The target is a DUF2283 domain-containing protein: MKFEYDKTVDAGYIYVADDIAEGEAVKTIQLNDNIILDFDKNGKLLGIEILDASKVLNKNVLLQSE

The starting antibody Fv, numbered sequentially along each chain: VH: QVQLVQSGAEVKKPGSSVKVSCRASGGNFRNAVISWVRQAPGQGLEWMGGIFVSNGKTHYAQKFQGRVTITADASTSTAYMELSSLRSEDTAVYYCARRPDSKIGNLRSLANLLHYWGQGTLVTVSS VL: AIRMTQSPSSVSASVGDRVTITCRASQSIYSFLAWYQQKPGKAPKLLIYSASRLVSGVPSRFSGSGSGTDFTLTISSLQPEDFATYYCQQKLSYVITFGPGTKVDIK

Predicted complex (target, then binder):
């Protein structure tokens, strides 16, 4: 699994699949204010979006991804 | 900074087609998601469709399915919208719009945000 | 498709008034909602995304709230430059829908 952080929008992404084509997610569920789940057409979890990542993730995690 | 410049106004006859261009500068066009939105005189905003430039994937509003084609040319940083079988009710200003730049292309929370807008292209359909 | 409604369709207000515009989705869109301002003859301008997140450079008198199906845009103290039409937009689906718009006119 891979994690990326974009400081400019304060958002993170956990790649559950190794490679994800843009637009591949066909179903998206927001679990709470900060966690979004992206699924493919077959119901497989593609990735996890983390909003306000600086508020909900440890600073060391964010710095590693920069 | 991202800028979007559209082709000029057009006057068309019913039954013909129009192709509007949207040239982007700044940002990374290969990561762009470009939407097309129209607005008839005195009316609200109507989304027509969009394209993920990275892989060419398109989504269209059902109303326009079969009449609209959206394409992108990464070598010229230009997106296109072609609308066929024009009718008088297609008279509108046509806008292109683009999501915020992000190094993370898979963010659904940003995918169809319309942050950068072109100046609009008036298409008039009359006999 | 997800239908969006807005209320009111128009409002007459004075400078300094508090203005509240509501947007309702036909099904839950969680917080996947954006607000746009449009002045006559101009392209729309993104104000708020993810229901409550203010775009950099947008005045703090604008705020958004809500989740699920009911959302609100508030202008705490209306300024002359705020007379415009305001649109909500759902973006849960790759197929976007706009609300019909709310026109804010000078009284």
């Amino acid at each position: 699994m891979k994690f990326e952080y974009d400081k400019t929008v304060d958002a993170g992404y956990i790649y559950v699949a190794d490679d994800i084509a843009e637009g591949e997610a066909v179903k998206t569920i927001q679990l709470n204010d900060n966690i979004i789940l992206d699924f493919d057409k077959n119901g497989k979890l593609l990735g996890i979006e983390i909003l306000d990542a600086s508020k909900v993730l440890n600073k060391n995690v964010l710095l590693q991804s920069e | 900074q991202v800028q979007l410049v559209q082709s000029g106004a057009e006057v068309k006859k019913p039954g013909s087609s129009v192709k509007v261009s949207c040239r982007a500068s700044g940002g990374n066009f290969r990561n762009a998601v470009i939407s097309w939105v129209r607005q008839a005189p005195g009316q609200g905003l109507e989304w027509m469709g969009g394209i993920f430039v990275s892989n060419g994937k398109t989504h269209y509003a059902q109303k326009f399915q079969g009449r609209v084609t959206i394409t992108a040319d990464a070598s010229t940083s230009t997106a296109y919208m072609e609308l066929s079988s024009l009718r008088s009710e297609d008279t509108a200003v046509y806008y292109c719009a683009r999501r915020p730049d992000s190094k993370i292309g898979n963010l659904r929370s940003l995918a169809n945000l319309l942050h950068y807008w072109g100046q609009g292209t008036l298409v008039t359909v009359s006999s | 498709a997800i239908r969006m409604t807005q209320s009111p369709s128009s409002v007459s207000a004075s400078v300094g008034d508090r203005v509240t515009i509501t947007c309702r989705a036909s099904q839950s869109i969680y917080s996947f909602l954006a607000w746009y301002q449009q002045k006559p003859g101009k392209a729309p301008k993104l104000l708020i995304y993810s229901a409550s997140r203010l775009v950099s450079g947008v005045p703090s008198r604008f705020s958004g709230s809500g989740s699920g199906t009911d959302f609100t845009l508030t202008i705490s103290s209306l300024q002359p430059e705020d007379f415009a039409t305001y649109y909500c937009q759902q973006k849960l689906s790759y197929v976007i829908t706009f609300g019909p718009g709310t026109k804010v006119d000078i009284k």

All structures here are computed, and every rise, fall or lack of change in affinity is likewise an estimate rather than a measurement.

The first variant carries heavy G105L/N106Q in CDR-H3, and its predicted affinity is much higher than that of the starting design. Heavy Gly105 only grazes target Glu22, whereas leucine has a side chain to lay against it. Heavy Gln106 keeps the asparagine's contacts with target Tyr13 and Ile20 and, being one methylene longer, also reaches target Tyr15, hydrogen bonding to it and to the Ile20 backbone. The loop probably fills this surface better, though neither mutation can be credited alone. This variant becomes the parent.

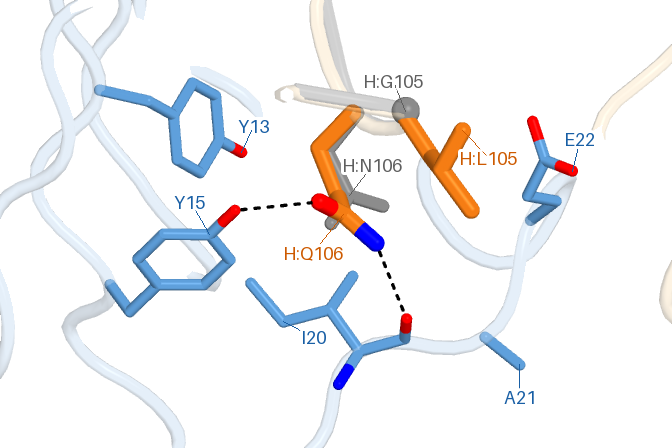
Heavy G105L/N106Q beside target Tyr13, Tyr15, Ile20 and Glu22, with old side chains gray, new ones orange and target residues blue. Here and below, any dashes link polar atoms that lie close in one sampled model; the text goes by what most predictions agree on, which may be fewer bonds.

With light Y30N in CDR-L1, predicted affinity is much lower than the parent's. The tyrosine lies across target Ile29 and Gln30, while asparagine reaches only Gln30. Heavy Arg108 also loses its hydrogen bond to target Thr28, although it picks up target Ala25. A small amide seems a poor substitute for a broad ring against this strand, so tyrosine stays.

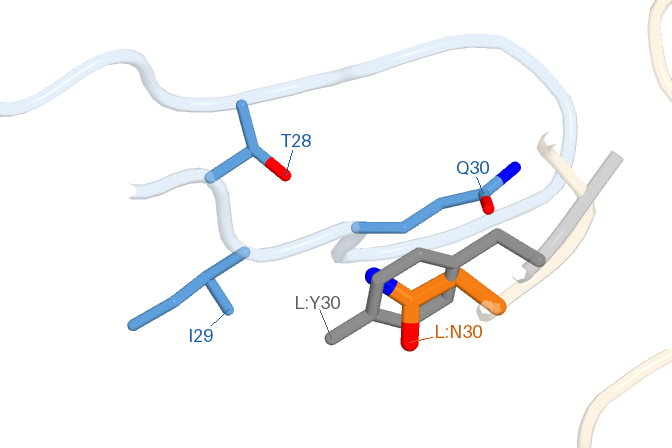
Light Y30N with target Thr28, Ile29 and Gln30.

Heavy L107F lowers predicted affinity. Leucine sits against target Ala11 and Glu49, and phenylalanine keeps both while adding target Asp6, Gly12 and Tyr13. The wider footprint does not explain the loss. The rigid ring may crowd a space that leucine already fits, and the mutation is dropped.

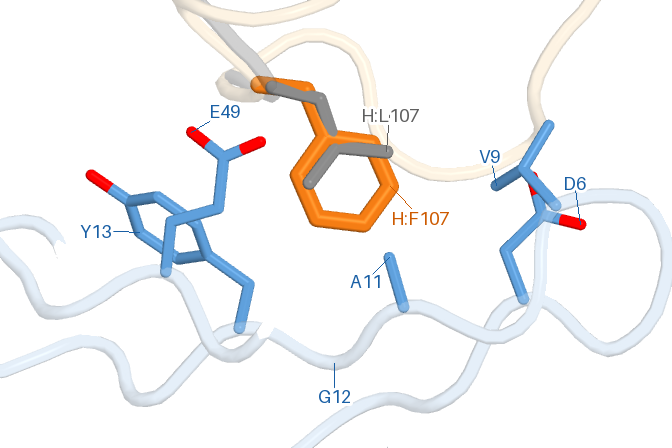
Heavy L107F among target Asp6, Ala11, Gly12, Tyr13 and Glu49.

Next is heavy I104M/L105Q, whose predicted affinity is much lower. Heavy Ile104 covers target Glu4, Tyr5, Asp6, Gly12 and Tyr13, and methionine holds all of these except Tyr13. Heavy Gln105 still meets target Glu22, but the hydrogen bond from heavy Ser54 to that glutamate disappears. A compact, branched side chain may suit the strand surface under position 104 better than a flexible one, though the polar replacement at 105 could also contribute. Neither is kept.

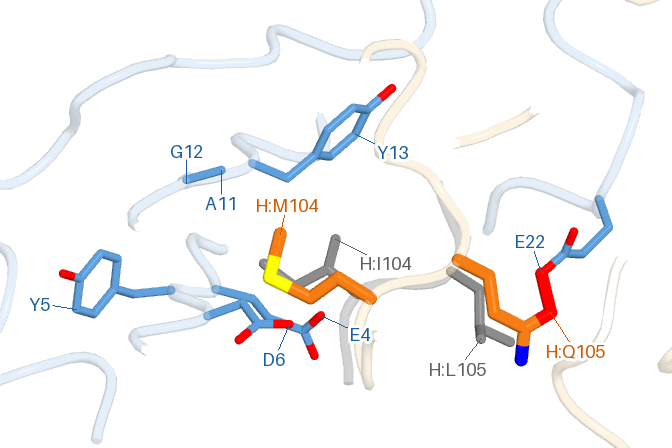
Heavy I104M/L105Q with target Glu4, Tyr5, Asp6, Tyr13 and Glu22.

For heavy I104D alone, predicted affinity is much lower than for the parent. The complex cannot be placed reliably, so there are no new contacts to interpret. A plausible reason is that aspartate removes the isoleucine's nonpolar surface while bringing negative charge close to target Glu4 and Asp6. Isoleucine remains.

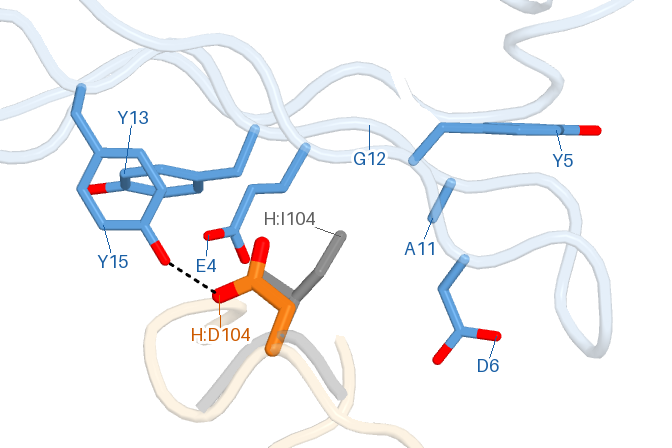
Heavy I104D with target Glu4, Tyr5, Asp6 and Tyr13.

Heavy Q106L leaves predicted affinity about the same. Leucine cannot make the glutamine's hydrogen bonds to target Tyr15 and the Ile20 backbone, but it still rests against target Tyr13, Tyr15 and Ile20, and it extends to Glu22. This suggests that nonpolar contact can make up for those bonds on such a hydrophobic patch. The parent keeps glutamine.

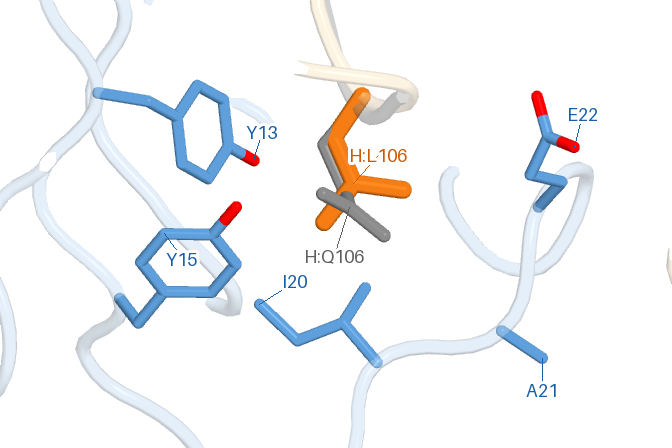
Heavy Q106L beside target Tyr13, Tyr15, Ile20 and Glu22.

Combining heavy S102Y with light S31G gives lower predicted affinity. Heavy Ser102 hydrogen bonds to target Asp6, and tyrosine trades that bond for contact with target Val9. Light position 31 bonds to target Gln30 through its own backbone, which glycine can still do. The lost bond to Asp6 is the more visible suspect, but glycine could also loosen CDR-L1. Both serines stay.

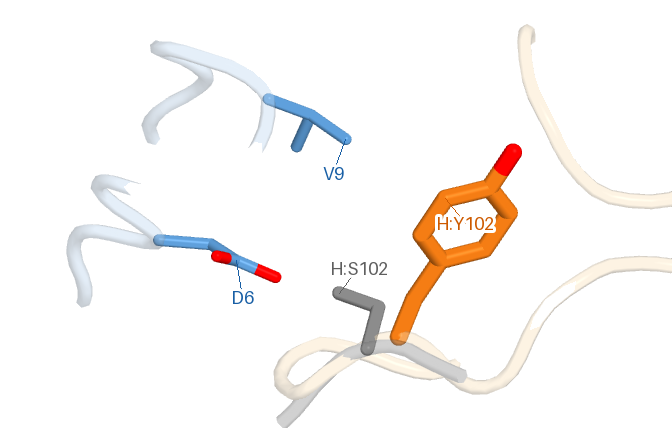
Heavy S102Y with target Asp6 and Val9.

Heavy Q106P/S109T comes out lower in predicted affinity. Proline stays against target Tyr13, Tyr15 and Ile20 without the glutamine's hydrogen bonds. Threonine preserves the serine's bonds to target Glu49 and adds contact with target Leu51. Since leucine at heavy 106 gives up the same bonds at no evident cost, their loss is an incomplete explanation. Backbone restriction by proline or crowding by threonine may matter, and neither is adopted.

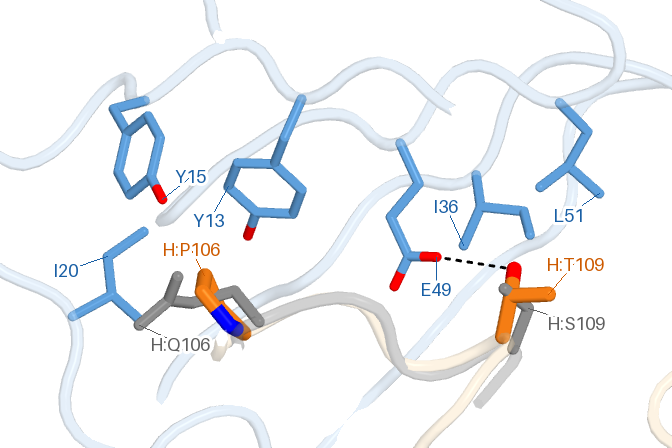
Heavy Q106P/S109T with target Tyr13, Tyr15, Ile20, Glu49 and Leu51.

Light Y30L makes predicted affinity much lower. Leucine touches target Thr28 and Gln30 where tyrosine touches Ile29 and Gln30, and a new hydrogen bond from light Ser31 to target Gln30 does not compensate. Polar asparagine and nonpolar leucine both lose Ile29, which suggests that the tyrosine's reach and flat shape count for more than hydrophobicity alone. The parent is unchanged.

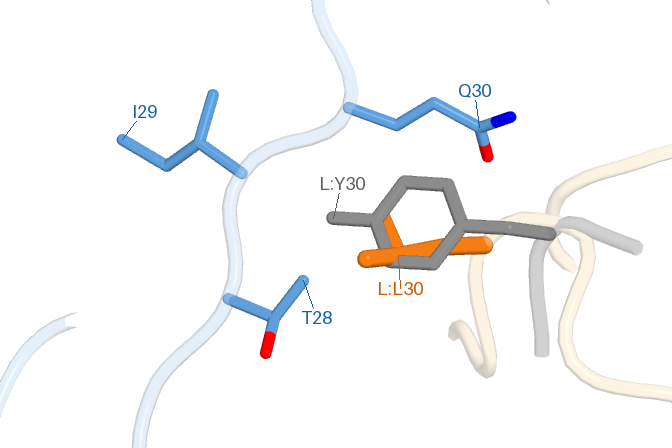
Light Y30L alongside target Thr28, Ile29 and Gln30.

When heavy R108H is paired with light R53Y, predicted affinity is lower. Histidine keeps the backbone hydrogen bond to target Glu49, but merely touches target Thr28 where arginine hydrogen bonds to it. In CDR-L2, tyrosine replaces a salt bridge to target Asp52 with simple contact. Removing two positive charges from an acidic neighborhood is a likely cost, although their shares cannot be separated. Both arginines are retained.

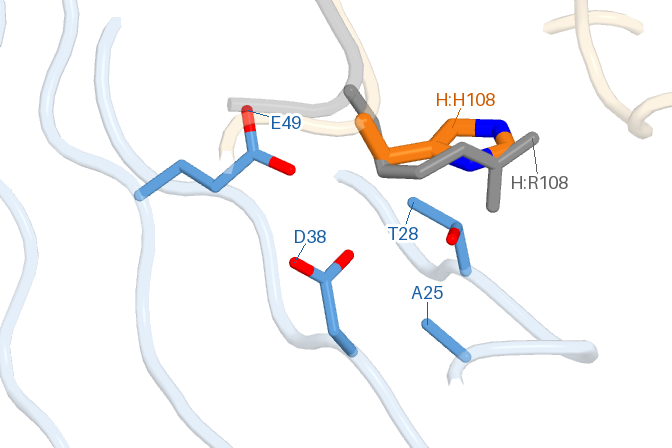
Heavy R108H with target Ala25, Thr28, Asp38 and Glu49.

The heavy N55S/R99H variant has much lower predicted affinity. Both original residues hold target Glu22, heavy Asn55 by a hydrogen bond to its backbone and heavy Arg99 by a salt bridge. Serine hardly reaches it, and the shorter, mostly neutral histidine makes no lasting target contact. Heavy Leu105 also loses Glu22, and heavy Gln106 loses its bond to target Tyr15. The network around this target loop appears to loosen as a whole, and the pair is discarded.

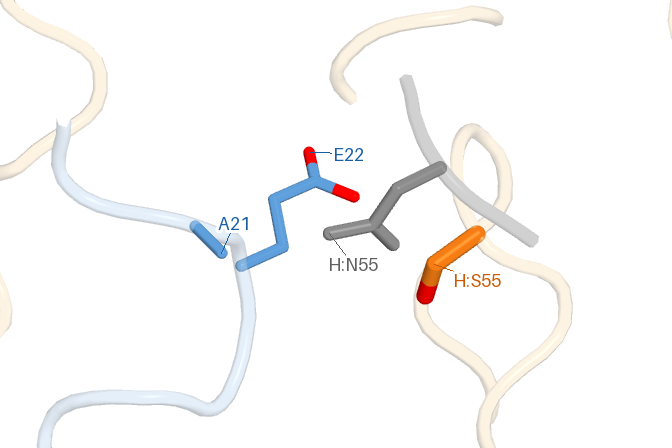
Heavy N55S next to target Ala21 and Glu22.

With heavy F52K in CDR-H2, predicted affinity is lower. Lysine keeps the phenylalanine's contact with target Glu22 and adds a salt bridge to it. However, heavy Arg99 loses its own bridge, heavy Ser54 loses its hydrogen bond, and heavy Asn55 switches from the glutamate's backbone to its side chain. The new charge seems to compete for a carboxylate that already has partners, so phenylalanine stays.

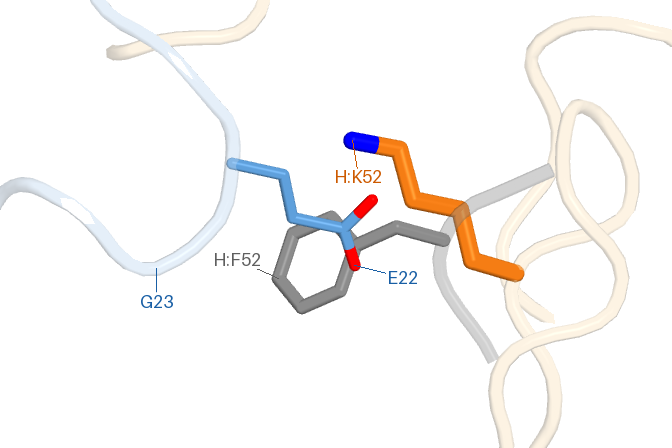
Heavy F52K with target Glu22 and Gly23.

Light Y94F in CDR-L3 gives higher predicted affinity. The tyrosine contacts target Gly23 and Ala25 and hydrogen bonds to the Ala25 backbone, while phenylalanine keeps only Gly23. Heavy Gln106 also loses its bond to target Tyr15, so the contacts do not account for the gain. One possibility is that the hydroxyl costs more to strip of water than its bond returns. This variant becomes the parent, carrying heavy G105L/N106Q with it.

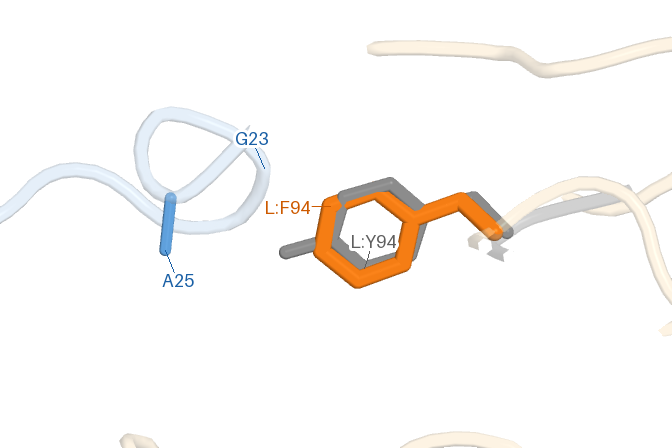
Light Y94F with target Gly23 and Ala25.

Heavy D101E together with light F94Y leaves predicted affinity essentially unchanged from the new parent. Neither acid at heavy 101 has a persistent target contact. The restored tyrosine regains target Ala25 and the bond to its backbone, and light Arg53 now touches target Leu51. Reversion alone should cost something, so either glutamate offsets it indirectly or the preference for phenylalanine is not robust. The parent stands.

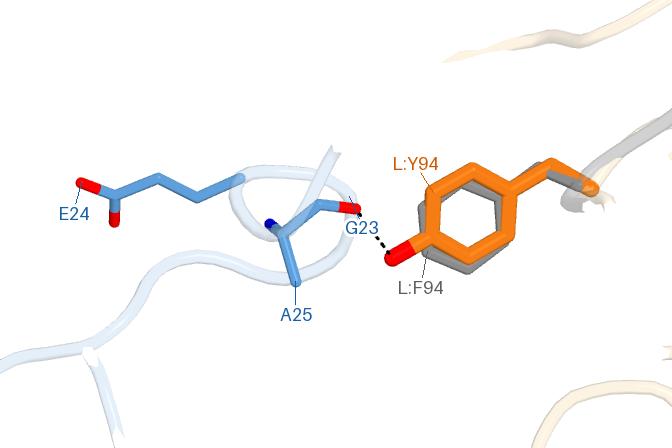
Light F94Y beside target Gly23, Glu24 and Ala25.

For heavy I104H with light F94L, predicted affinity is much lower. Histidine hydrogen bonds to target Glu4 and still touches Asp6, but gives up the isoleucine's contacts with target Tyr5 and Tyr13. Heavy Lys103 and Gln106 lose their bonds to the target backbone, and light Leu94 meets target Val26 instead of Gly23. The result fits a need for isoleucine's shape at heavy 104, though losing the light chain ring may add to it. Neither mutation carries forward.

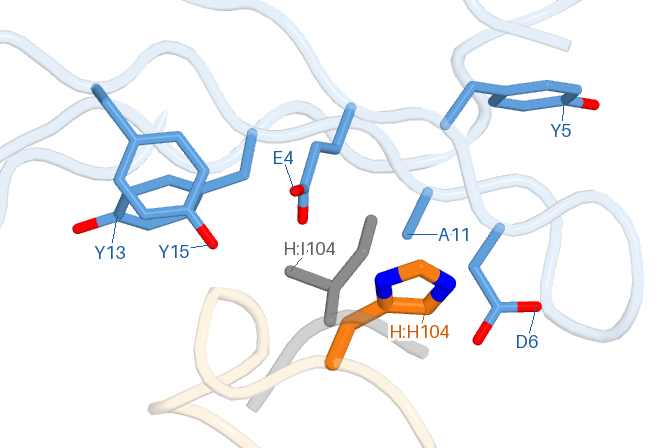
Heavy I104H among target Glu4, Tyr5, Asp6 and Tyr13.

Heavy A111Y plus light F94Y is about level with the parent in predicted affinity. Heavy position 111 does not consistently engage the target as either alanine or tyrosine, while light Tyr94 again recovers its contact and hydrogen bond with target Ala25. The extra bulk appears tolerated, and this second neutral reversion is further reason for caution about the advantage of phenylalanine. The variant is not adopted.

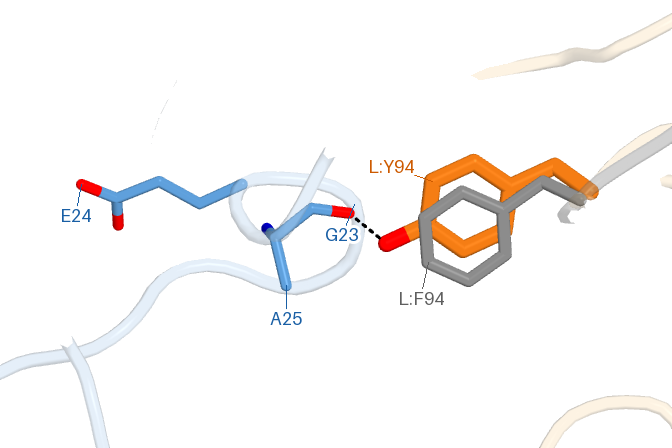
Light F94Y with target Gly23, Glu24 and Ala25.

Heavy F52L/S109D results in lower predicted affinity. Leucine keeps target Glu22 but loses the ring's contact with Gly23. Aspartate retains the backbone hydrogen bond to target Glu49 and touches Leu51, yet it lacks the serine's side-chain bond and puts one carboxylate near another. Elsewhere, heavy Leu105 and Leu107 lose target Glu22 and Tyr13 respectively, although some hydrogen bonds return. Charge repulsion and thinner packing are both plausible causes, and the parent stays as it is.

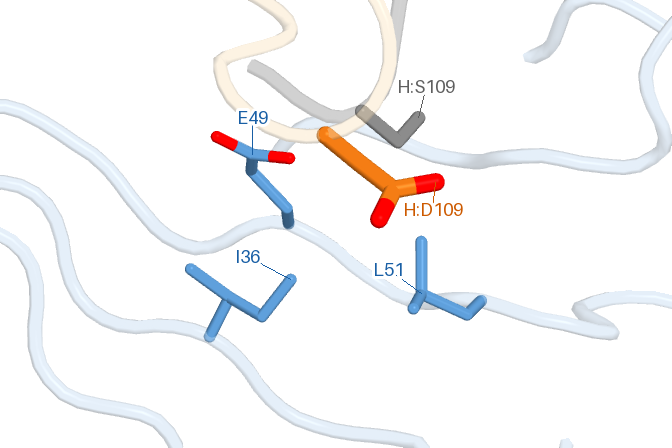
Heavy S109D with target Ile36, Glu49 and Leu51.

With heavy Q106F and light V55Q, predicted affinity is much lower. Phenylalanine keeps target Tyr13, Tyr15 and Ile20 and spreads to Ala21 and Glu22, but the bond to the Ile20 backbone goes, and heavy Leu107 loses target Tyr13. Light position 55 has no stable target contact in either form. Because leucine is tolerated at heavy 106, the ring may simply be too bulky, though an indirect effect of the light mutation cannot be excluded. Both are dropped.

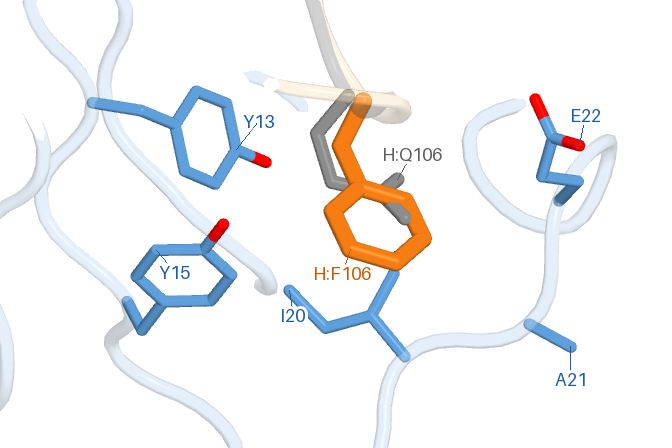
Heavy Q106F with target Tyr13, Tyr15, Ile20, Ala21 and Glu22.

The best design overall combines heavy G105L/N106Q with light Y94F. Its predicted affinity is much higher than the starting design's, and its interface is modelled with moderate confidence.

Its sequence is: VH: QVQLVQSGAEVKKPGSSVKVSCRASGGNFRNAVISWVRQAPGQGLEWMGGIFVSNGKTHYAQKFQGRVTITADASTSTAYMELSSLRSEDTAVYYCARRPDSKILQLRSLANLLHYWGQGTLVTVSS VL: AIRMTQSPSSVSASVGDRVTITCRASQSIYSFLAWYQQKPGKAPKLLIYSASRLVSGVPSRFSGSGSGTDFTLTISSLQPEDFATYYCQQKLSFVITFGPGTKVDIK

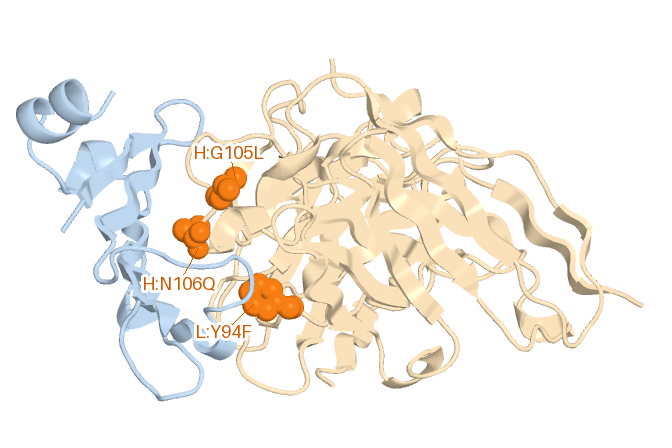
The final complex, with the target pale blue, the binder pale orange, and heavy G105L/N106Q and light Y94F as orange spheres.

Against this target, the predictions favor a CDR-H3 that covers the strands and neighboring loop with medium-sized side chains. That means isoleucine at heavy 104 against target Tyr5 and Tyr13, leucine at heavy 105 against target Glu22, glutamine or leucine at heavy 106 over target Tyr13, Tyr15 and Ile20, and leucine at heavy 107 beside target Ala11. Around that core they favor rings: light Tyr30 across target Ile29 and Gln30, with heavy Phe52 and light Phe94 at target Gly23. The edge of phenylalanine over tyrosine at light 94 is less certain.

They also favor keeping the existing partners of the target's polar residues, although this evidence comes mostly from paired mutations. Heavy Arg99 and Asn55 serve target Glu22, heavy Ser102 serves Asp6, heavy Arg108 and Ser109 serve Thr28 and Glu49, and light Arg53 serves Asp52. The changes to avoid are acids beside the target's own acids, a second cation competing for target Glu22, smaller side chains at light 30, and bulky rings at heavy 107 and probably 106. Extra contacts alone are a poor guide to predicted affinity, especially when they displace those of neighboring residues.